Changing a minibinder against the alkyl hydroperoxide reductase AhpD

The target is AhpD from Hyphomicrobiales, possibly just one domain of it: MKFEKIKSLLPDFAKDIKLNLSSLSNETILSENTFAGTVLTSSLTTQNKFLTEMIVEEALEILSEKELNAAYTAASLMAMNNIYYRSIHLISNKNYQSMPANLRMNAIASHGIDEIDFELWSLAASAIKGCGMCLDSHENVLVKKEVSANKIQSALRVASVINATSLSLDSISK

The starting design is a 69-residue minibinder: GAADKSLSDLTASDLWELNARYLHIAKDDPDSPEARQWFRNWYREEFDLDDEADDAAADRLYDEWLESQ

Modelled complex:
Amino acid sequence: MKFEKIKSLLPDFAKDIKLNLSSLSNETILSENTFAGTVLTSSLTTQNKFLTEMIVEEALEILSEKELNAAYTAASLMAMNNIYYRSIHLISNKNYQSMPANLRMNAIASHGIDEIDFELWSLAASAIKGCGMCLDSHENVLVKKEVSANKIQSALRVASVINATSLSLDSISK
Amino acid sequence: GAADKSLSDLTASDLWELNARYLHIAKDDPDSPEARQWFRNWYREEFDLDDEADDAAADRLYDEWLESQ
């Protein structure tokens, strides 16, 4: 993914973000498919349709239909979980942490793609939403699957840059 | 009475909950009375049980979960 259209639309105040998009494009830490799914899931989580349409255009050249659907699934499930689990962490009354969430997440077992990829994409979504409990859960799963700290850090960097890109593009939208 | 639950009886949602909550509630002292009571409370409510006699079953599932960590 080269982000050429996106970079051409970024305003002068976002010059550093434009440089960071170029640096992400040159990273080889994540595989091409893993990277594209991390970018797409991050973009979806920012709820910026303009950005997401341009990201999907590039992602269609790389991701299978199953991988595209799984990125949407990861963003959707984490949008729910990031609210719930951040809330029960922040509420002083810890009784809620013993109560079942009663939230359906069957798609976590049936997304149809590589488990490490789905977890990295979910991590990126949870980073954008700032759910500490979710982040620790994703990181623990990834470490147990022997995913390197460099790969985890790369997914966080993608989330960080894509979130800033989303804000920068939205600031020039009418 | 009823057959004890094992890890294979847990849904993907259950495993997500346990992983997220364990790291923040019990990881530093998993055998503490507080950690065990947290899991017993979750077990009872998850499986709609009111009988404190199920605490031994909850403790066995918790021990199985800890071994998988």

The site is a set of target helices together with a loop running from M99 to M105. Binder helix 1 makes most of the initial contacts, touching that loop, the helix around Y85 and the helix around S137, while binder helix 2 sits by target Q97, S98 and P100. All the structures and shifts in binding below are computed, and none comes from a measurement. Each mutant is compared with the parent sequence, meaning the best design up to that point. Changes are always in the binder.

Mutant 1. N19A and R21F are both in helix 1. N19 hydrogen-bonds to target S137, while R21 lies against target Y85 and Q97 and hydrogen-bonds to the backbone of Q97 and M99. Modeling suggests that the binder loses affinity with this pair, so the parent stays. The mutant cannot be placed reliably on the target. Neither new side chain can form those hydrogen bonds, a plausible cause, though the two effects can't be separated.

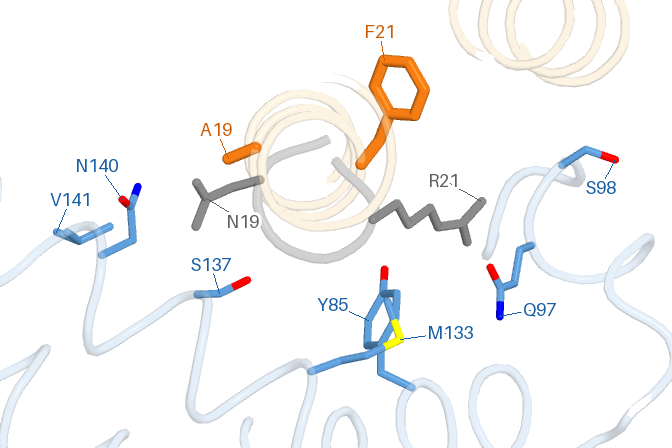
R21F and N19A near target Y85, Q97 and S137, with old side chains in gray, new ones in orange and target residues in blue. Here and below, any dashes link polar atoms that lie close in one sampled model; the text follows the consensus of the predictions, so the two can differ.

Mutant 2. L15Q changes a helix 1 residue with no consistent target contact, and E46N changes a helix 2 residue that only grazes target P100. Relative to the parent, this mutant is predicted to bind better, and both changes carry forward. N46 settles against P100 and Q15 stays out of contact, while binder W16 loses target M78 and binder Q69 loses its hydrogen bond to target K144. Removing a charge beside a nonpolar proline ring may help, but the contacts explain little here.

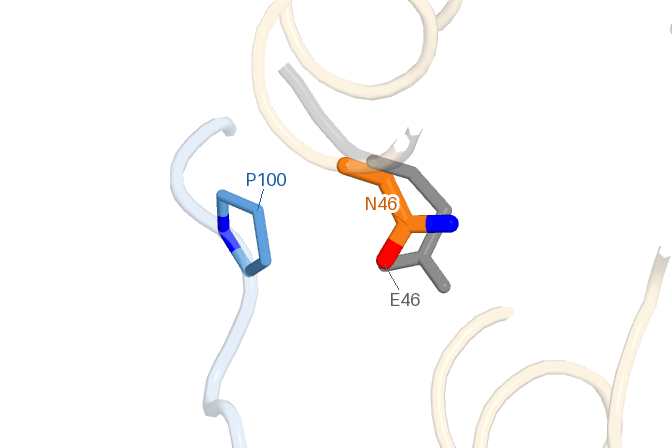
E46N beside target P100.

Mutant 3. N19R replaces the asparagine bonded to target S137, and E45A trims a helix 2 glutamate resting on target P100. Their predicted effect is to strengthen binding, and both join the parent sequence. R19 keeps the S137 bond, lies along target V141 and reaches a salt bridge with target E119, and A45 still touches P100. Binder W16 regains target M78 at the expense of H138, and binder R21 adds a bond to the backbone of target Y96. Arginine's reach and charge are an appealing explanation, although losing the glutamate could also contribute.

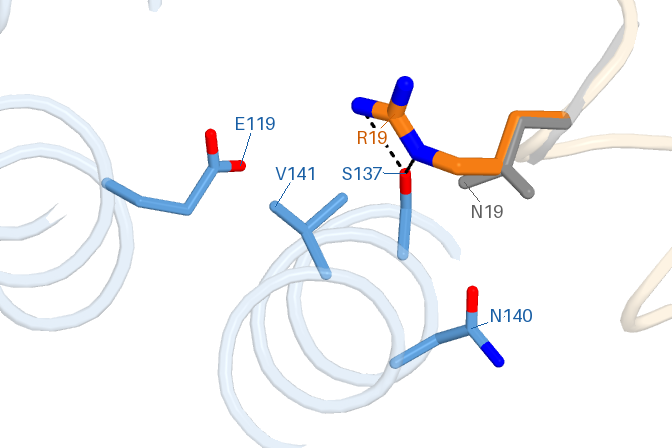
N19R with target E119, S137, N140 and V141.

Mutant 4. N46R is a single change to the asparagine lying against target P100. Modeling suggests that the binder gains affinity, so R46 is kept. It touches the same proline, and binder R21 gives up its bond to target Y96, so no new contact accounts for the gain. Arginine's long aliphatic stem may cover the ring better, or its greater helix propensity may steady helix 2.

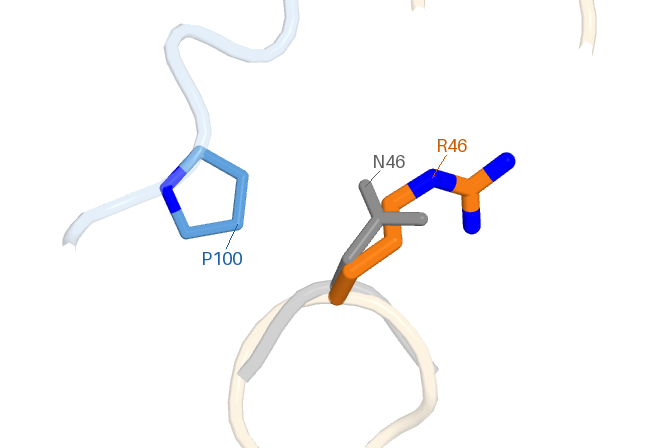
N46R beside target P100.

Mutant 5. R21E, R46V and Q69E come together. R21 touches target Y85 and Q97 and bonds to the backbone of Q97 and M99, R46 rests on target P100, and Q69, at the binder's C-terminus, just brushes target K144. Compared with the parent, this mutant is expected to bind far worse, and it is dropped. E21 retains only contact with Q97, V46 hardly reaches P100, and binder W42 comes away from target S98 and P100. A new salt bridge from E69 to K144 evidently doesn't compensate. Glutamate cannot donate hydrogen bonds to backbone carbonyls as arginine does, which is likely part of the trouble.

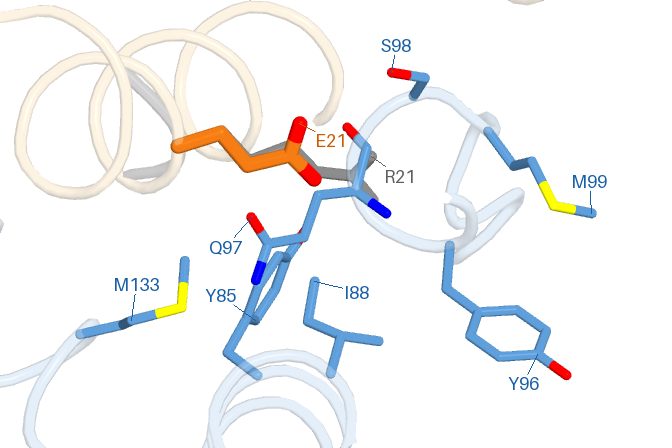
R21E among target Y85, Y96, Q97, S98 and M99.

Mutant 6. R19E reverses the charge of an arginine that, in the current parent's model, bonds to target S137 and lies on V141. What this does to predicted binding is weaken it, and R19 stays. E19 trades both contacts for a hydrogen bond to target N140. It also puts a negative charge near target E119, where it is probably unwelcome.

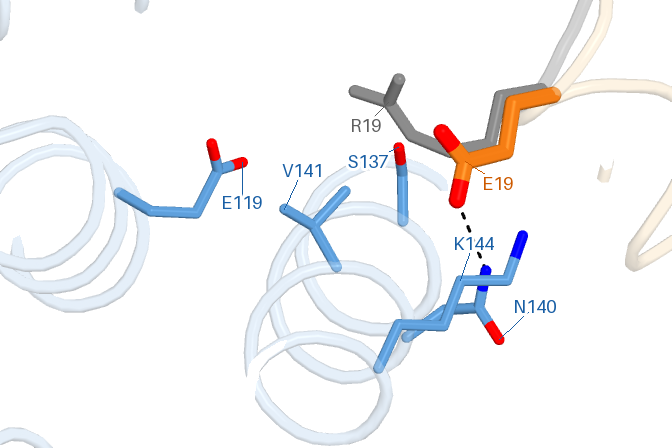
R19E with target E119, S137, N140, V141 and K144.

Mutant 7. R19Q puts a neutral polar residue in place of the same arginine, with its contacts to target S137 and V141. Modeling suggests a loss of affinity, so the parent is unchanged. Q19 keeps the S137 bond but no longer covers V141. That bond alone seems insufficient, and arginine's length, charge or both appear to matter.

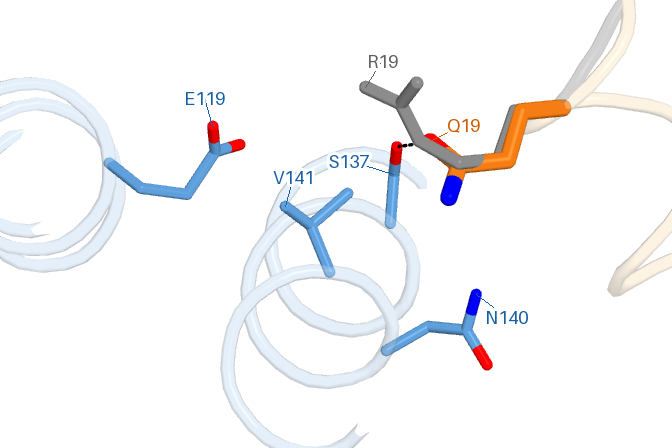
R19Q with target E119, S137, N140 and V141.

Mutant 8. W16F and E17A change neighbors in helix 1. W16 nestles among target M78, N81, Y85, M105, I108 and C134, while E17 touches target Y85 and P100 and hydrogen-bonds to the backbone of A101. Relative to the parent, binding is predicted to be much weaker, and the pair is discarded. No dependable bound structure emerges. A smaller ring may leave the pocket underfilled, and alanine has no side chain group to bond with A101, but either change could be responsible.

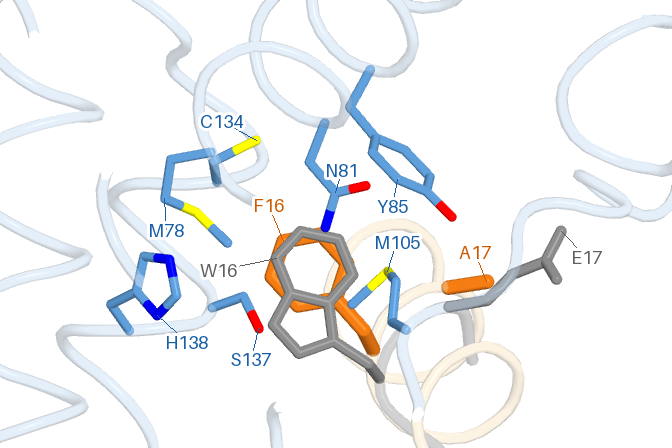
W16F and E17A, with target M78, N81, Y85, M105 and C134.

Mutant 9. W16I and E17S revisit the same pocket and the bond to target A101, while H24N replaces a helix 1 histidine that bonds to target H89 and lies against H89 and M133. The expected effect is to weaken binding greatly, so none is kept. The model gives no trustworthy placement. Shrinking all these side chains at once plausibly removes too much of the binding face.

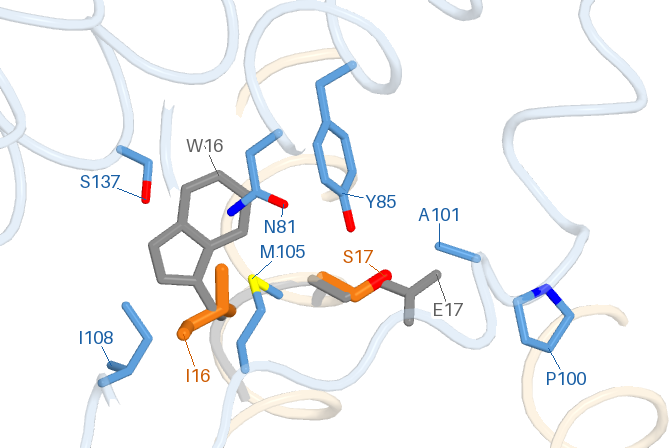
W16I and E17S, laid onto the parent's pose, near target Y85, P100, A101, M105 and I108.

Mutant 10. E17D shortens the glutamate by target Y85, P100 and A101. A20Y enlarges a helix 1 alanine that only skims target M133 and S137, and D54A changes a helix 3 residue with no regular target contact. Modeling suggests that the binder gains affinity, and all three carry forward. D17 keeps the A101 backbone bond, touches A101 and hydrogen-bonds to Y85. Y20 fits among target N81, Y85, C134, S137 and H138, hydrogen-bonding to H138, as binder R19 now does too. Binder W16 leaves N81, Y85 and C134 for target F118 and H138. Filling this space with a ring that also has a polar tip is a likely benefit, though A20Y is never tested alone.

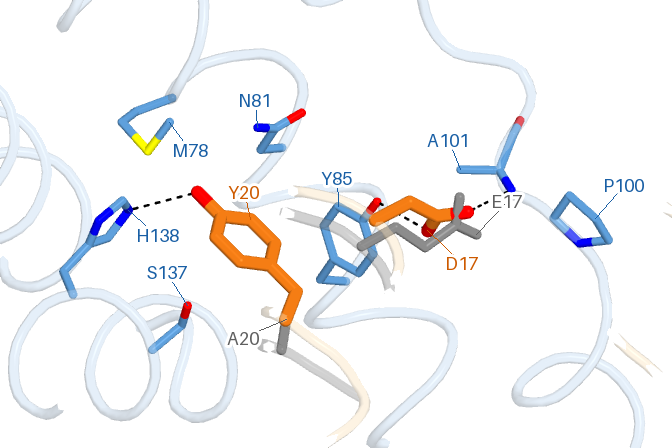
A20Y and E17D with target N81, Y85, A101, S137 and H138.

Mutant 11. S13D changes a helix 1 serine that touches target M105 and hydrogen-bonds to its backbone and to N106. W42L changes a helix 2 tryptophan that covers target S98 and P100 and makes a backbone-to-backbone bond with S98. Against the parent, this mutant is predicted to bind worse, and it is set aside. D13 forms a salt bridge with target R104 and bonds to the M105 and N106 backbone, but L42 holds only P100. Binder R46 also loses P100, and binder W16 loses target M78 and F118. Looser packing at both helices may outweigh the new charge pair.

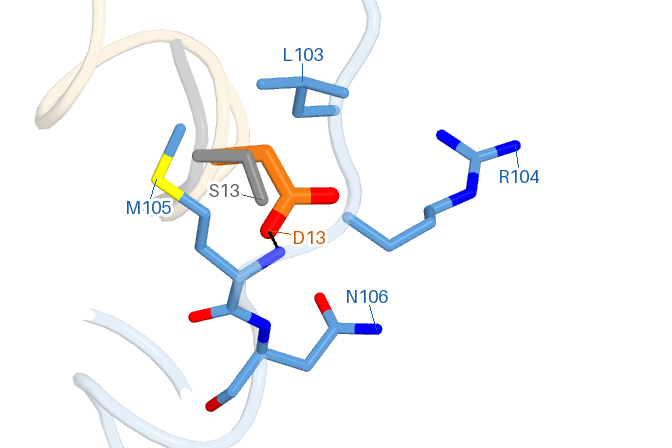
S13D with target L103, R104, M105 and N106.

Mutant 12. S13K, R19Q and R46I alter separate patches. S13 bonds to target M105 and N106, R19 engages target E119, S137, H138 and V141, and R46 rests on target P100. The computed effect is to weaken binding sharply, so the parent stands. No convincing complex is found. R19Q is already predicted to be unfavorable alone in mutant 7, and a lysine near target R104 could add crowding and repulsion.

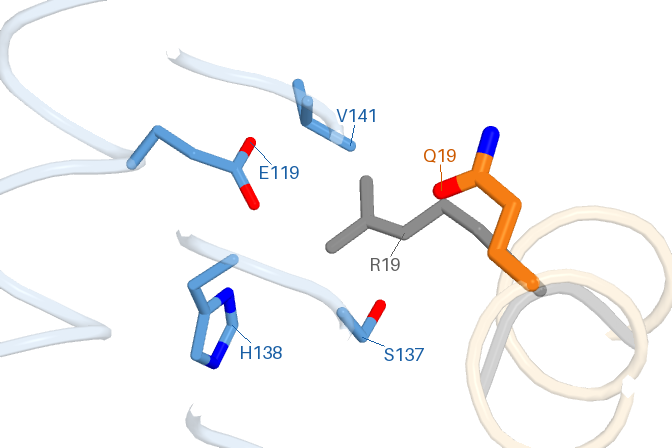
R19Q with target E119, S137, H138 and V141.

Mutant 13. W16L shrinks the tryptophan that now touches target M78, M105, I108, F118 and H138. With it come K5I, K27G and D31N in binder loops, where K27 grazes target N140 and the others make no lasting contact. Modeling suggests that affinity rises, and all four enter the parent sequence. L16 touches only M105 and I108, and none of the new loop residues engages the target. Binder S13 adds a bond to the target N106 backbone, and binder H24 packs against target H89. Unlike in mutants 8 and 9, Y20 now fills part of the tryptophan's original space and position 17 keeps its acid, which may be why a smaller residue is tolerated. The gain itself could come from the loops.

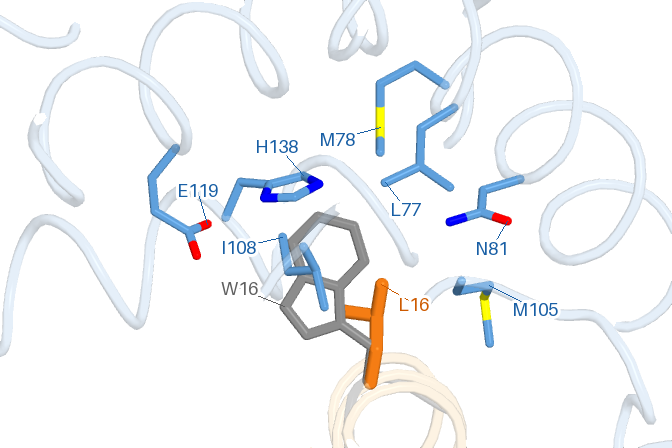
W16L with target M78, N81, M105, I108 and H138.

Mutant 14. S13D again replaces the serine bonded to target M105 and N106, this time with L23F, at a helix 1 leucine lying on target D136 and N140. Relative to the parent, this mutant is expected to bind worse and is not kept. D13 pairs with target R104 and retains the backbone bonds, but loses the packing on M105 and the bond to the N106 side chain. F23 finds no new partners. Binder Y20 shifts from target N81 toward M105 and I108, and binder H24 bonds to target H89. Both mutants carrying D13 fare worse in the predictions, so a small, neutral serine may suit this loop better, though neither isolates the change.

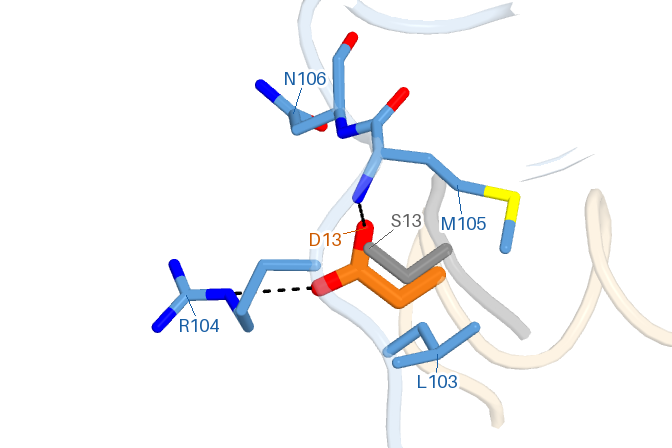
S13D beside target R104, M105 and N106.

Mutant 15. R19K keeps the charge of the arginine that engages target E119, S137, H138 and V141, and R46I replaces the arginine on target P100. Together they are predicted to weaken binding greatly, and both are dropped. K19 keeps the salt bridge and the V141 contact, but loses H138 and bonds to S137 only through its own backbone. I46 still touches P100, and binder Y20 swaps packing on target N81 for a hydrogen bond. Lysine probably can't reproduce arginine's spread of hydrogen bonds. Isoleucine may share the blame, since every mutant with a beta-branched residue at 46 is predicted to do badly.

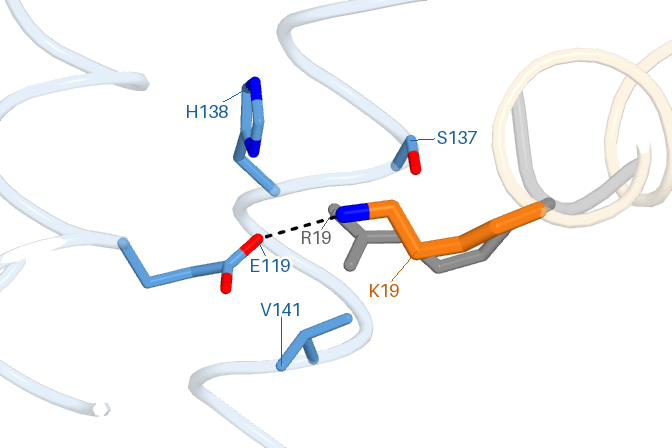
R19K with target E119, S137, H138 and V141.

Mutant 16. R19M and R21G replace both helix 1 arginines. R19 has the contacts just described, and R21 lies on target Y85 and M133 while bonding to the backbone of Y96, Q97 and M99. Modeling suggests a large loss of affinity, so the parent remains. M19 merely touches target S137, G21 makes no stable contact, and the binder shifts position. Binder S13 slips from target M105 and the N106 backbone to the L103 backbone, while binder L16 meets target Y85 and binder Y20 meets target M133. The arginines likely hold the helix in register, and glycine may also destabilize it.

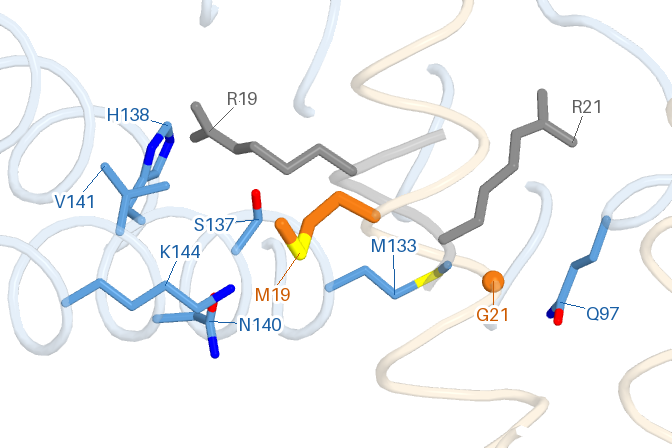
R21G and R19M with target Q97, M133, S137, H138 and V141.

Mutant 17. D17Y replaces the aspartate bonded to target Y85 and the A101 backbone, and R21H replaces the arginine bonded to the backbone of target Y96, Q97 and M99. Compared with the parent, this mutant is predicted to bind far worse, and it is rejected. Its position on the target is too uncertain to describe. Tyrosine may be too bulky for the aspartate's spot, and histidine too short to span the arginine's partners.

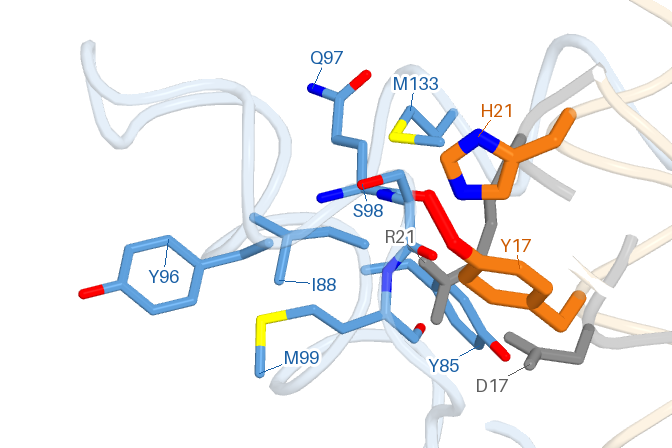
R21H and D17Y with target Y85, I88, Y96, Q97 and M99.

The best design overall is mutant 13: GAADISLSDLTASDQLDLRYRYLHIAGDDPNSPEARQWFRNWYRARFDLDDEAADAAADRLYDEWLESQ

It carries K5I, L15Q, W16L, E17D, N19R, A20Y, K27G, D31N, E45A, E46R and D54A. It is predicted to bind far better than the starting design, and its interface is modeled with confidence.

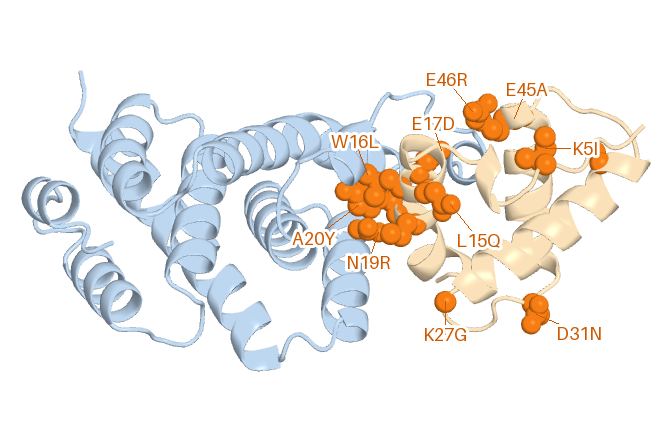
The whole final complex, with the target in pale blue, the binder in pale orange and side chains that differ from the start as orange spheres.

For this target, the predictions favor a binder whose helix 1 carries the interface, with arginines at 19 and 21. Binder R19 reaches target E119, S137, H138 and V141, and it is the best supported choice, since both single replacements are predicted to do worse. Binder R21 bonds to the backbone of target Y96, Q97 and M99, and every mutant lacking it does worse in the models, though always with other changes present. Between them, the models favor a tyrosine at 20 to fill the space by target N81, Y85 and H138, and alongside it leucine is enough at 16 to meet target M105 and I108. Position 17 appears to want an acid that bonds to the target A101 backbone, and position 13 a small hydrogen-bonding residue such as serine. Binder L23, H24 and I25 complete that face.

On helix 2, the favored design keeps W38 and W42 against target Q97 and S98, and sets A45 and R46 on target P100 in place of the original glutamates. The predictions argue against replacing either helix 1 arginine, shrinking 16 and 17 together while 20 is still alanine, and putting beta-branched residues at 46, although most of this evidence comes from combined changes. They also discourage trading existing packing and hydrogen bonds for peripheral salt bridges to target R104 or K144, which form here only in mutants predicted to bind worse.